# Substitutions in a nanobody directed at a DUF6881 protein

The target is a DUF6881 domain-containing protein from Actinomycetes.

Target sequence: MTTRYYQRVRWLHDDPDDPVLLWAEVVDGWEVRKVDEFVDGHLVWADGEKESESTVLGTAPVPAPEEIAQKPQFLIKLVDRETFERVWQRALASGK

Starting nanobody, numbered sequentially like the target: QVQLVETGGGLVQPGGSLRLSCTASGYTFSVFFMNWVRQAPGKGLEWLSGISRSGRSTYYVDSVKGRFTISRDNAKNTLYLQMNSLQPDDTAVYFCARDAGNFFLWGLDYWGQGTQVTVSS

Computed backbone of the complex, before any changes:
């Protein structure tokens, strides 16, 4: 059976040049789409065929949500498909 | 083809300093977290330090905090490790390694060939 879920990870740091929200679609443990959201609101994205200039898909299995939740620098929330798709469409519309 | 090449190793006396460099090619260096890992004779791999895409967030294993400083220059596709107050227990082969995802806890997918650091009187 294929497992599919969507997550938003808030990454706690003070660097405006790194993303603060990490959005991912995860299928069978692999990141198949991502959106990185920065503090100024701009978005970058990747989907395995195309990518914006400043991010790429992960090349190893995504840690389980429970493992991510144990790291104090990350705040993870599972989100529904509609929430992820809205963010995805915003990223595509930004062009970059 | 992803390549990582370490330089700057050598022989140094206890208390001395070395600066390691790792030159990256074949991928967009600036969008990956990077790491330093070492392997002492007869031991397993030990993760030492990681650095965020921009270079502003840095992470260290406790044994090297205050002595080692990781940095990067994205314009030169180069990762650095400044090592101060070196002791004989720091003798190892030092590798740079690329994070496999957006987090340095995700795993390391590409490694350099390593550079030898030897600390002895």
């Amino acid at each position: 059976m294929t497992t599919r879920y969507y997550q938003r990870v808030r990454w706690l740091h003070d660097d405006p040049d790194d993303p603060v929200l990490l959005w991912a679609e995860v299928v069978d443990g692999w990141e198949v789409r991502k959106v990185d959201e920065f503090v100024d609101g701009h978005l970058v994205w990747a989907d395995g065929e195309k990518e914006s200039e400043s991010t790429v898909l992960g090349t190893a299995p995504v840690p389980a949500p429970e493992e991510i939740a144990q790291k104090p620098q990350f705040l993870i929330k599972l989100v529904d498909r509609e929430t992820f798709e809205r963010v995805w469409q915003r990223a595509l519309a930004s062009g970059k | 083809q992803v390549q990582l090449v370490e330089t700057g190793g050598g022989l140094v006396q206890p208390g001395g300093s070395l600066r390691l460099s790792c030159t990256a090619s074949g991928y967009t260096f600036s969008v990956f977290f990077m790491n330093w890992v070492r392997q002492a004779p007869g031991k397993g791999l030990e993760w030492l330090s990681g650095i965020s895409r921009s270079g502003r967030s840095t992470y260290y294993v406790d044994s090297v905090k205050g002595r080692f400083t990781i940095s990067r220059d994205n314009a030169k596709n180069t990762l650095y490790l400044q090592m101060n107050s070196l002791q004989p227990d720091d003798t190892a082969v030092y590798f740079c390694a690329r994070d496999a995802g957006n987090f340095f806890l995700w795993g390391l997918d590409y490694w350099g060939q390593g550079t030898q650091v030897t600390v002895s009187s």

All structures and binding effects are computed predictions, and none has been tested experimentally.

## 1. V31K+F33Y+F103R

In the starting nanobody, V31 contacts target S54 and V56, F33 meets target W11, and F103 rests against target V9, L22 and F74. With V31K+F33Y+F103R, predicted recognition continues about unaltered, so the start remains the current lead.

K31 hydrogen-bonds to the target E53 backbone, and Y33 to target D18. R103 forms a salt bridge with target D36 but lies near positively charged K34, while binder R53 loses its own bridge to D36. Gains and costs may cancel.

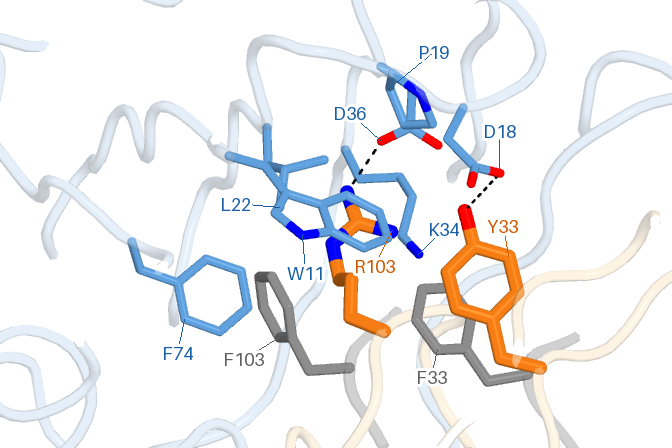
F103R and F33Y near target W11, D18, K34 and D36, with old side chains gray, new ones orange and target residues blue. The close-ups each come from a single predicted structure, whose polar contacts are dashed; the text goes by what most predictions agree on, which may be fewer bonds.

## 2. F32R+F103Y

Binder F32 lies against target V56, and F103 against the hydrophobic group of target V9, L22 and F74. In the model, F32R+F103Y tends to leave binding alone, and it is not kept.

R32 only grazes the target. Y103 meets target W11, P19 and L22 and hydrogen-bonds to D36, which again loses its bridge to binder R53. Binder L105 picks up target I68 and F74, possibly offsetting the losses.

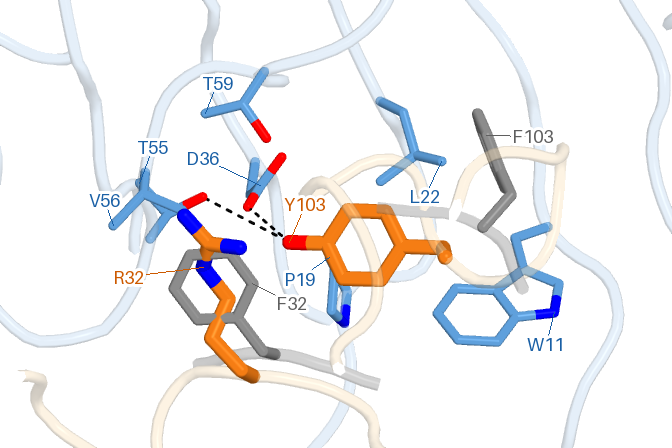
F103Y and F32R with target W11, L22, D36 and V56.

## 3. F103S+F104P

In CDR3, F103 contacts target V9, L22 and F74, whereas F104 only brushes target Q73. F103S+F104P is a predicted winner for binding and becomes the current lead.

The nanobody shifts, placing S103 against target W11 and P104 against target W11 and F74. Proline restricts the backbone and sits well on aromatic rings, which may explain the gain, although the two substitutions are not tested separately.

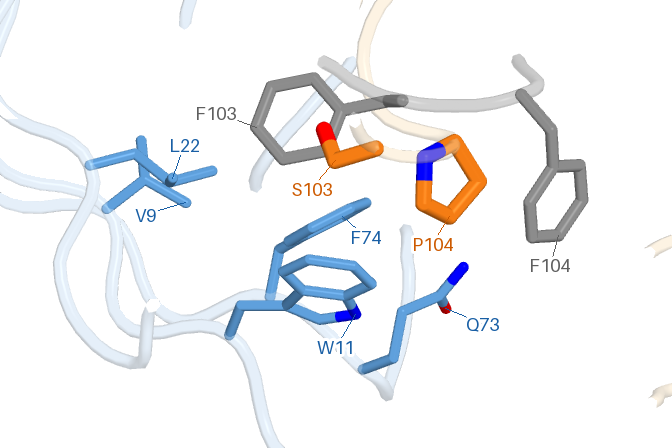
F103S and F104P with target V9, W11, L22 and F74.

## 4. R56N+L105I+W106R

Binder R56 touches target D15 and forms a salt bridge with D17. L105 contacts target I68, K71 and F74, and W106 lies against target E31 and G58. The R56N+L105I+W106R variant is expected to bind worse and is dropped.

The binding orientation changes. R106 pairs with target E31 and D36 but approaches K34, and I105 adds target V9 and L22. These gains apparently fail to offset the salt bridge lost at binder position 56 and the loss of CDR1 packing against target V56.

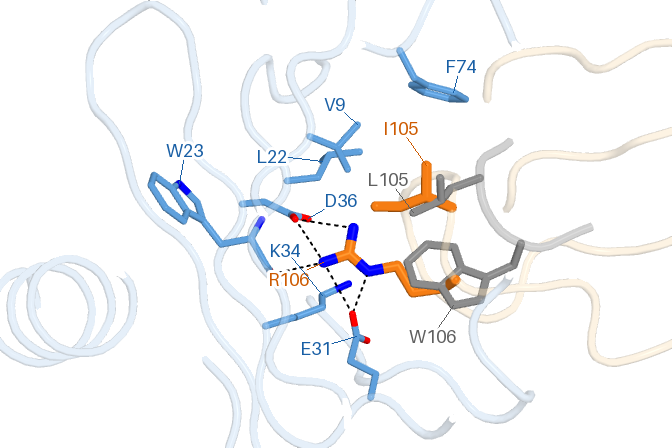
W106R and L105I with target L22, E31, K34, D36 and F74.

## 5. S57I+N102D+D109I

All three binder residues make hydrogen bonds: S57 to target D15, N102 to target K34, D36 and T55, and D109 to target T59. Against the current lead, the predicted binding of S57I+N102D+D109I is judged far better, and all three are carried forward.

I57 fits against target H13, D15 and D18, and I109 against target T59. D102 gains a salt bridge with target K34 but sits near the negative D36. Added packing plausibly helps, though no single substitution can be credited.

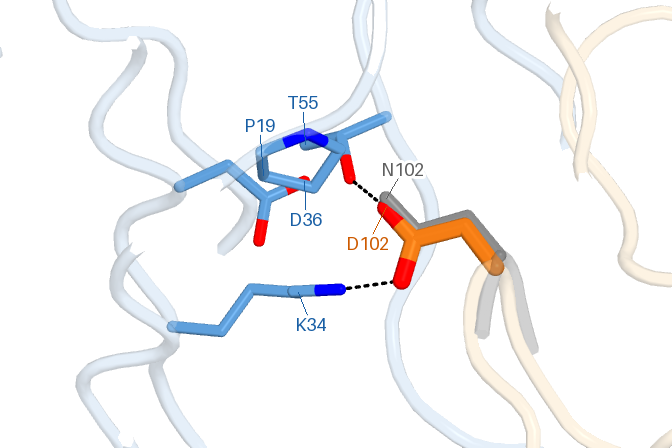
N102D with target P19, K34, D36 and T55.

## 6. F32Y+D102N

Binder F32 contacts target V56, while D102 bonds to target K34 and T55 close to D36. Under F32Y+D102N, computed affinity moves upward, and this variant becomes the current lead.

The restored N102 hydrogen-bonds to target K34, D36 and T55. A neutral amide can both donate and accept, so it probably suits this mixed-charge site better than a carboxylate. Y32 retains target V56, and its contribution is unresolved.

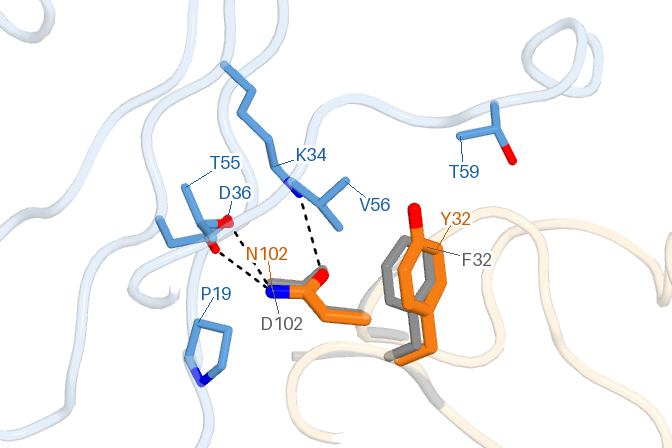
D102N and F32Y with target K34, D36, T55 and V56.

## 7. R53G+S103G

Binder R53 hydrogen-bonds to the backbone of target E53 and S54, and S103 touches target W11. Should R53G+S103G be made, recognition is predicted to deteriorate sharply, so the current lead stands.

Both glycines make only marginal contact. Losing the bonds to the target loop and the packing against W11 is the likely cost, perhaps compounded by greater flexibility in the binder loops.

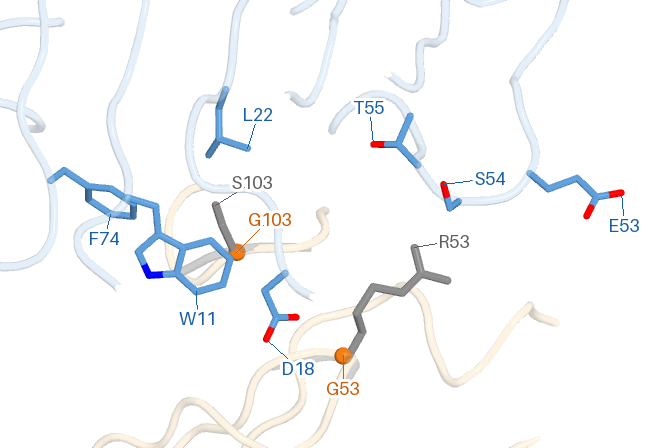
R53G and S103G with target W11, D18, E53 and S54.

## 8. A100S+L105I

Binder A100 bonds through its backbone to target T59 and rests against T59 and A60. L105 contacts target I68, K71 and F74. A100S+L105I tends to worsen modeled binding and is set aside.

S100 keeps the backbone bonds but loses packing against target T59, while I105 adds target V9, L22 and P63. The contacts do not clearly explain the decline, and a wider footprint evidently need not be a better one.

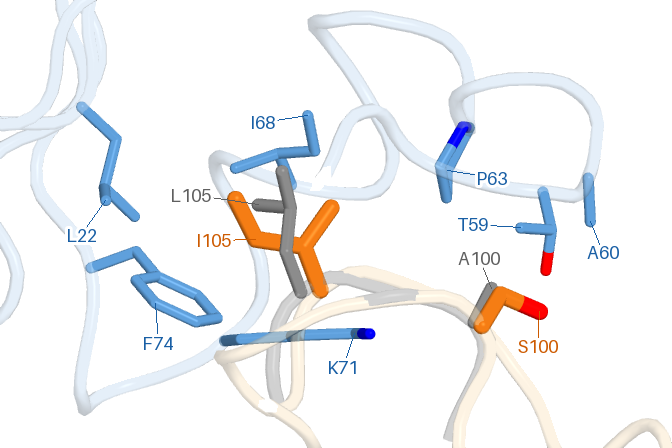
L105I and A100S with target L22, T59, A60, I68 and F74.

## 9. Y32V+Y59W

Binder Y32 lies against target V56, and Y59 hydrogen-bonds to target W11 while touching Q73. Y32V+Y59W is a heavy loser for predicted binding and is not retained.

Modeling yields no reliable placement of the nanobody, so new contacts cannot be assigned. Valine may be too short, or tryptophan too bulky, to replace the respective tyrosine.

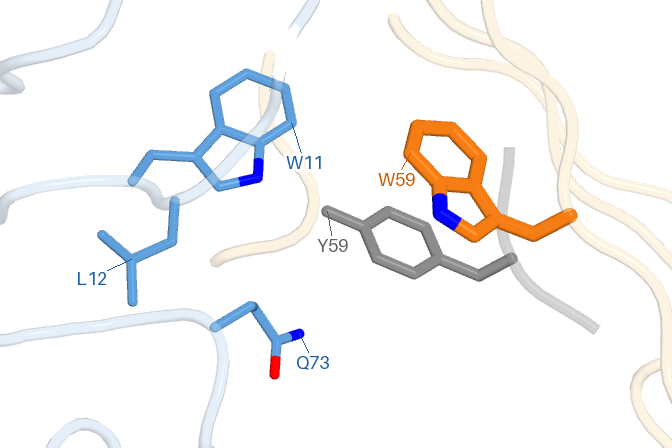
Y59W with target W11, L12 and Q73.

## 10. Y32F+I57S

Binder Y32 contacts target V56, and I57 spans target W11, H13, D15 and D18. The Y32F+I57S variant, which restores two starting residues, is computed to bind far worse and is discarded.

S57 makes only a hydrogen bond to target D15, while F32 keeps target V56. Reduced packing at binder position 57 is a plausible cause, but removal of the tyrosine hydroxyl may also matter.

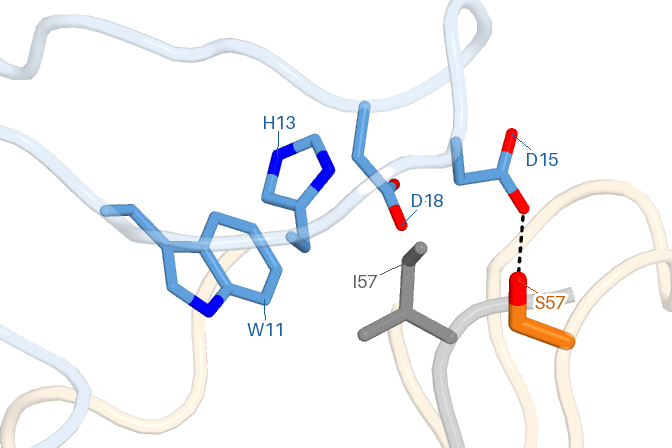
I57S with target W11, H13, D15 and D18.

## 11. T28N+Y59M+A100R

Binder T28 scarcely reaches target E53, Y59 engages target W11 and Q73, and A100 sits against target T59 and A60. Predicted binding of T28N+Y59M+A100R is judged far worse than that of the current lead, which stays.

No dependable complex emerges to explain this. Arginine might crowd the close backbone pairing with target T59, and methionine lacks the hydrogen-bonding hydroxyl of tyrosine.

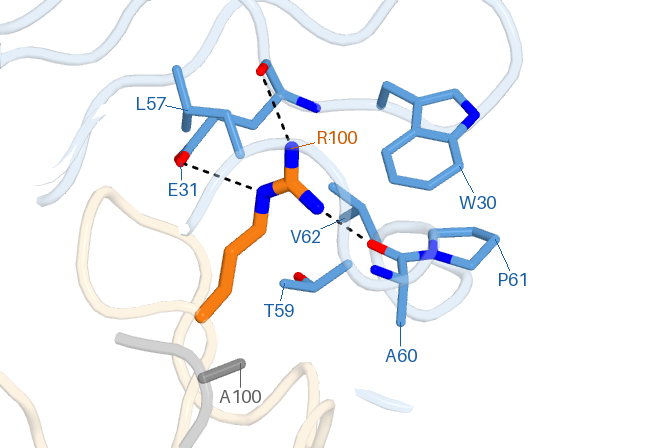
A100R with target E31, L57, T59 and A60.

## 12. S103Y+L105M

Binder S103 touches target W11, and L105 contacts target I68, K71 and F74. Under S103Y+L105M, expected affinity hardly moves, and the current lead is unchanged.

Y103 keeps target W11, reaches L22 and hydrogen-bonds to E31 and K34. M105 adds target V9 and P63. The pair seems tolerated, with the extra contacts perhaps balanced by the cost of burying polar groups and ordering a flexible side chain.

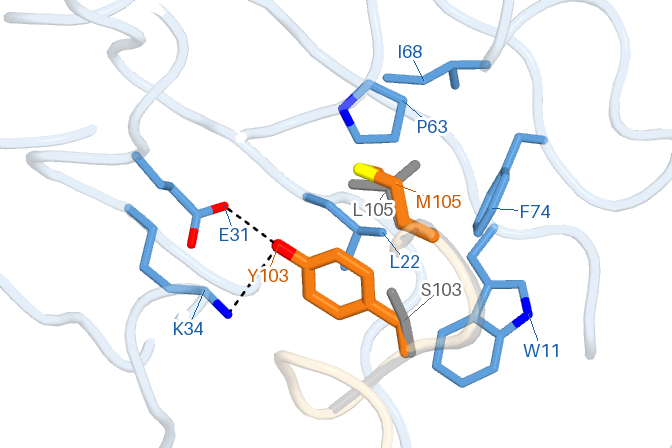
L105M and S103Y with target W11, E31, K34, I68 and F74.

## 13. Y59M+I109Y

Binder Y59 hydrogen-bonds to target W11 and touches Q73, while I109 rests against target T59. With Y59M+I109Y, recognition is expected to deteriorate, and neither substitution is kept.

M59 loses the hydrogen bond and only skims target Q73, and Y109 finds no lasting contact. Either loss could account for the decline.

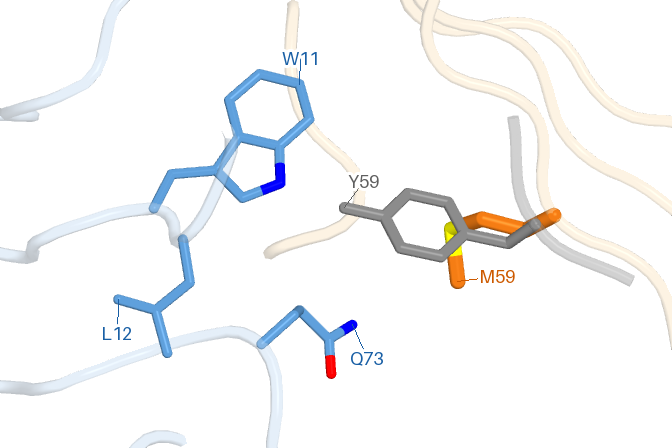
Y59M with target W11, L12 and Q73.

## 14. N102M+L105M

Binder N102 hydrogen-bonds to target K34, D36 and T55, and L105 meets target I68, K71 and F74. N102M+L105M greatly worsens predicted binding and is dropped.

M102 touches target T55 but makes none of those hydrogen bonds, whereas M105 preserves the leucine's contacts. Since L105M is tolerated in variant 12, albeit with a different partner, the lost polar network is the likelier cause.

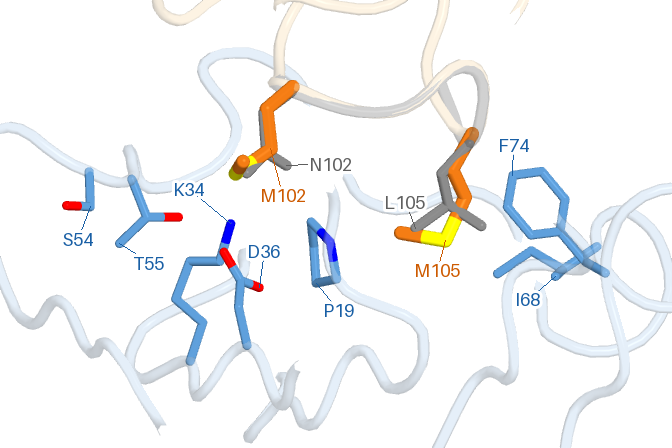
L105M and N102M with target K34, D36, T55, I68 and F74.

## 15. Y32F+S54G+S103G

Binder Y32 contacts target V56, binder S54 touches target D17 and hydrogen-bonds to D18, and S103 meets target W11. In predicted binding, Y32F+S54G+S103G loses to the current lead by a wide margin and is not adopted.

The nanobody shifts and both glycines nearly lose touch with the target, although F32 keeps target V56. As in variant 7, missing side chains and looser loops may be responsible.

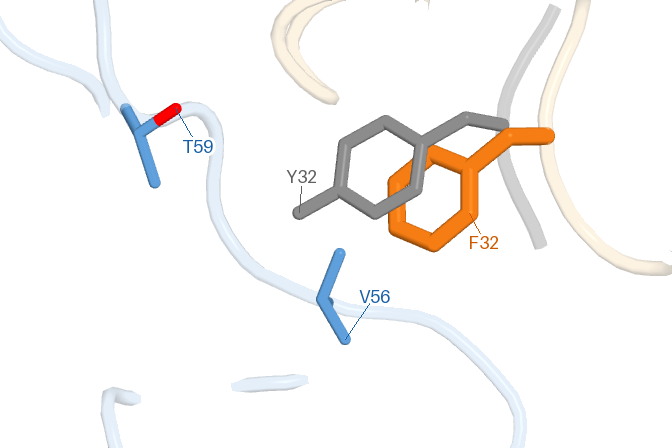
Y32F with target V56 and T59.

## 16. Y32F+I57L

Binder Y32 lies against target V56, and I57 against target W11, H13, D15 and D18. The Y32F+I57L variant is predicted to bind far worse, leaving the current lead in place.

Both new residues keep those partners, so their direct contacts do not explain the drop. Binder S52 loses target W11, and V31 and R53 lose target E53, suggesting a subtle change in fit. Every variant containing Y32F fares far worse, but none isolates it.

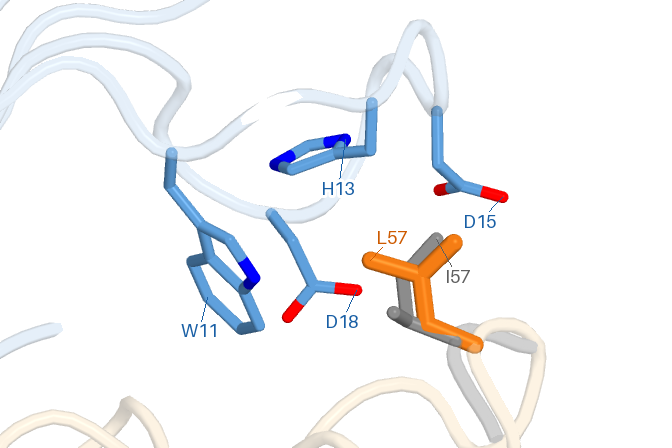
I57L with target W11, H13, D15 and D18.

## Final design and target preferences

Variant 6 is the best overall, with a confidently modeled interface and far better predicted binding than the start. Its net change is F32Y+S57I+F103S+F104P+D109I.

Final sequence: QVQLVETGGGLVQPGGSLRLSCTASGYTFSVYFMNWVRQAPGKGLEWLSGISRSGRITYYVDSVKGRFTISRDNAKNTLYLQMNSLQPDDTAVYFCARDAGNSPLWGLIYWGQGTQVTVSS

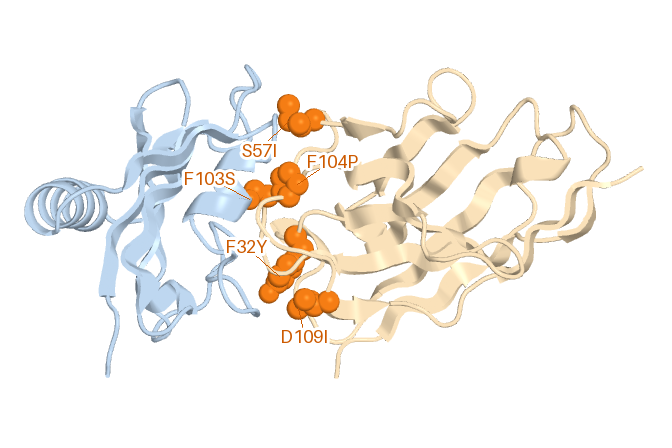
The final complex, with the target pale blue, the nanobody pale orange and side chains that differ from the start as orange spheres.

In CDR3, the predictions favor a small A100 paired with the target T59 backbone, and a neutral, hydrogen-bonding N102 at target K34, D36 and T55. They favor compact S103 and P104 against target W11, with hydrophobic L105 at target I68 and F74, aromatic W106 at target E31, G58, A60 and P63, and aliphatic I109 at target T59.

In and around CDR2, the favored arrangement places branched I57 and hydrogen-bonding Y59 beside target W11. Binder S52, S54 and R56 supply hydroxyls and a positive charge to the target's acidic D15, D17 and D18, while R53 bonds to the target backbone. In CDR1, aromatic Y32 and F33 cover target V56 and W11, respectively.

The predictions disfavor variants with glycine at binder positions 53, 54 or 103, methionine at 102, or replacements for Y32, I57, Y59 or A100, although all are tested only in combination. Extra salt bridges or wider contacts do not reliably improve predicted binding, particularly where a new charge faces both target K34 and D36.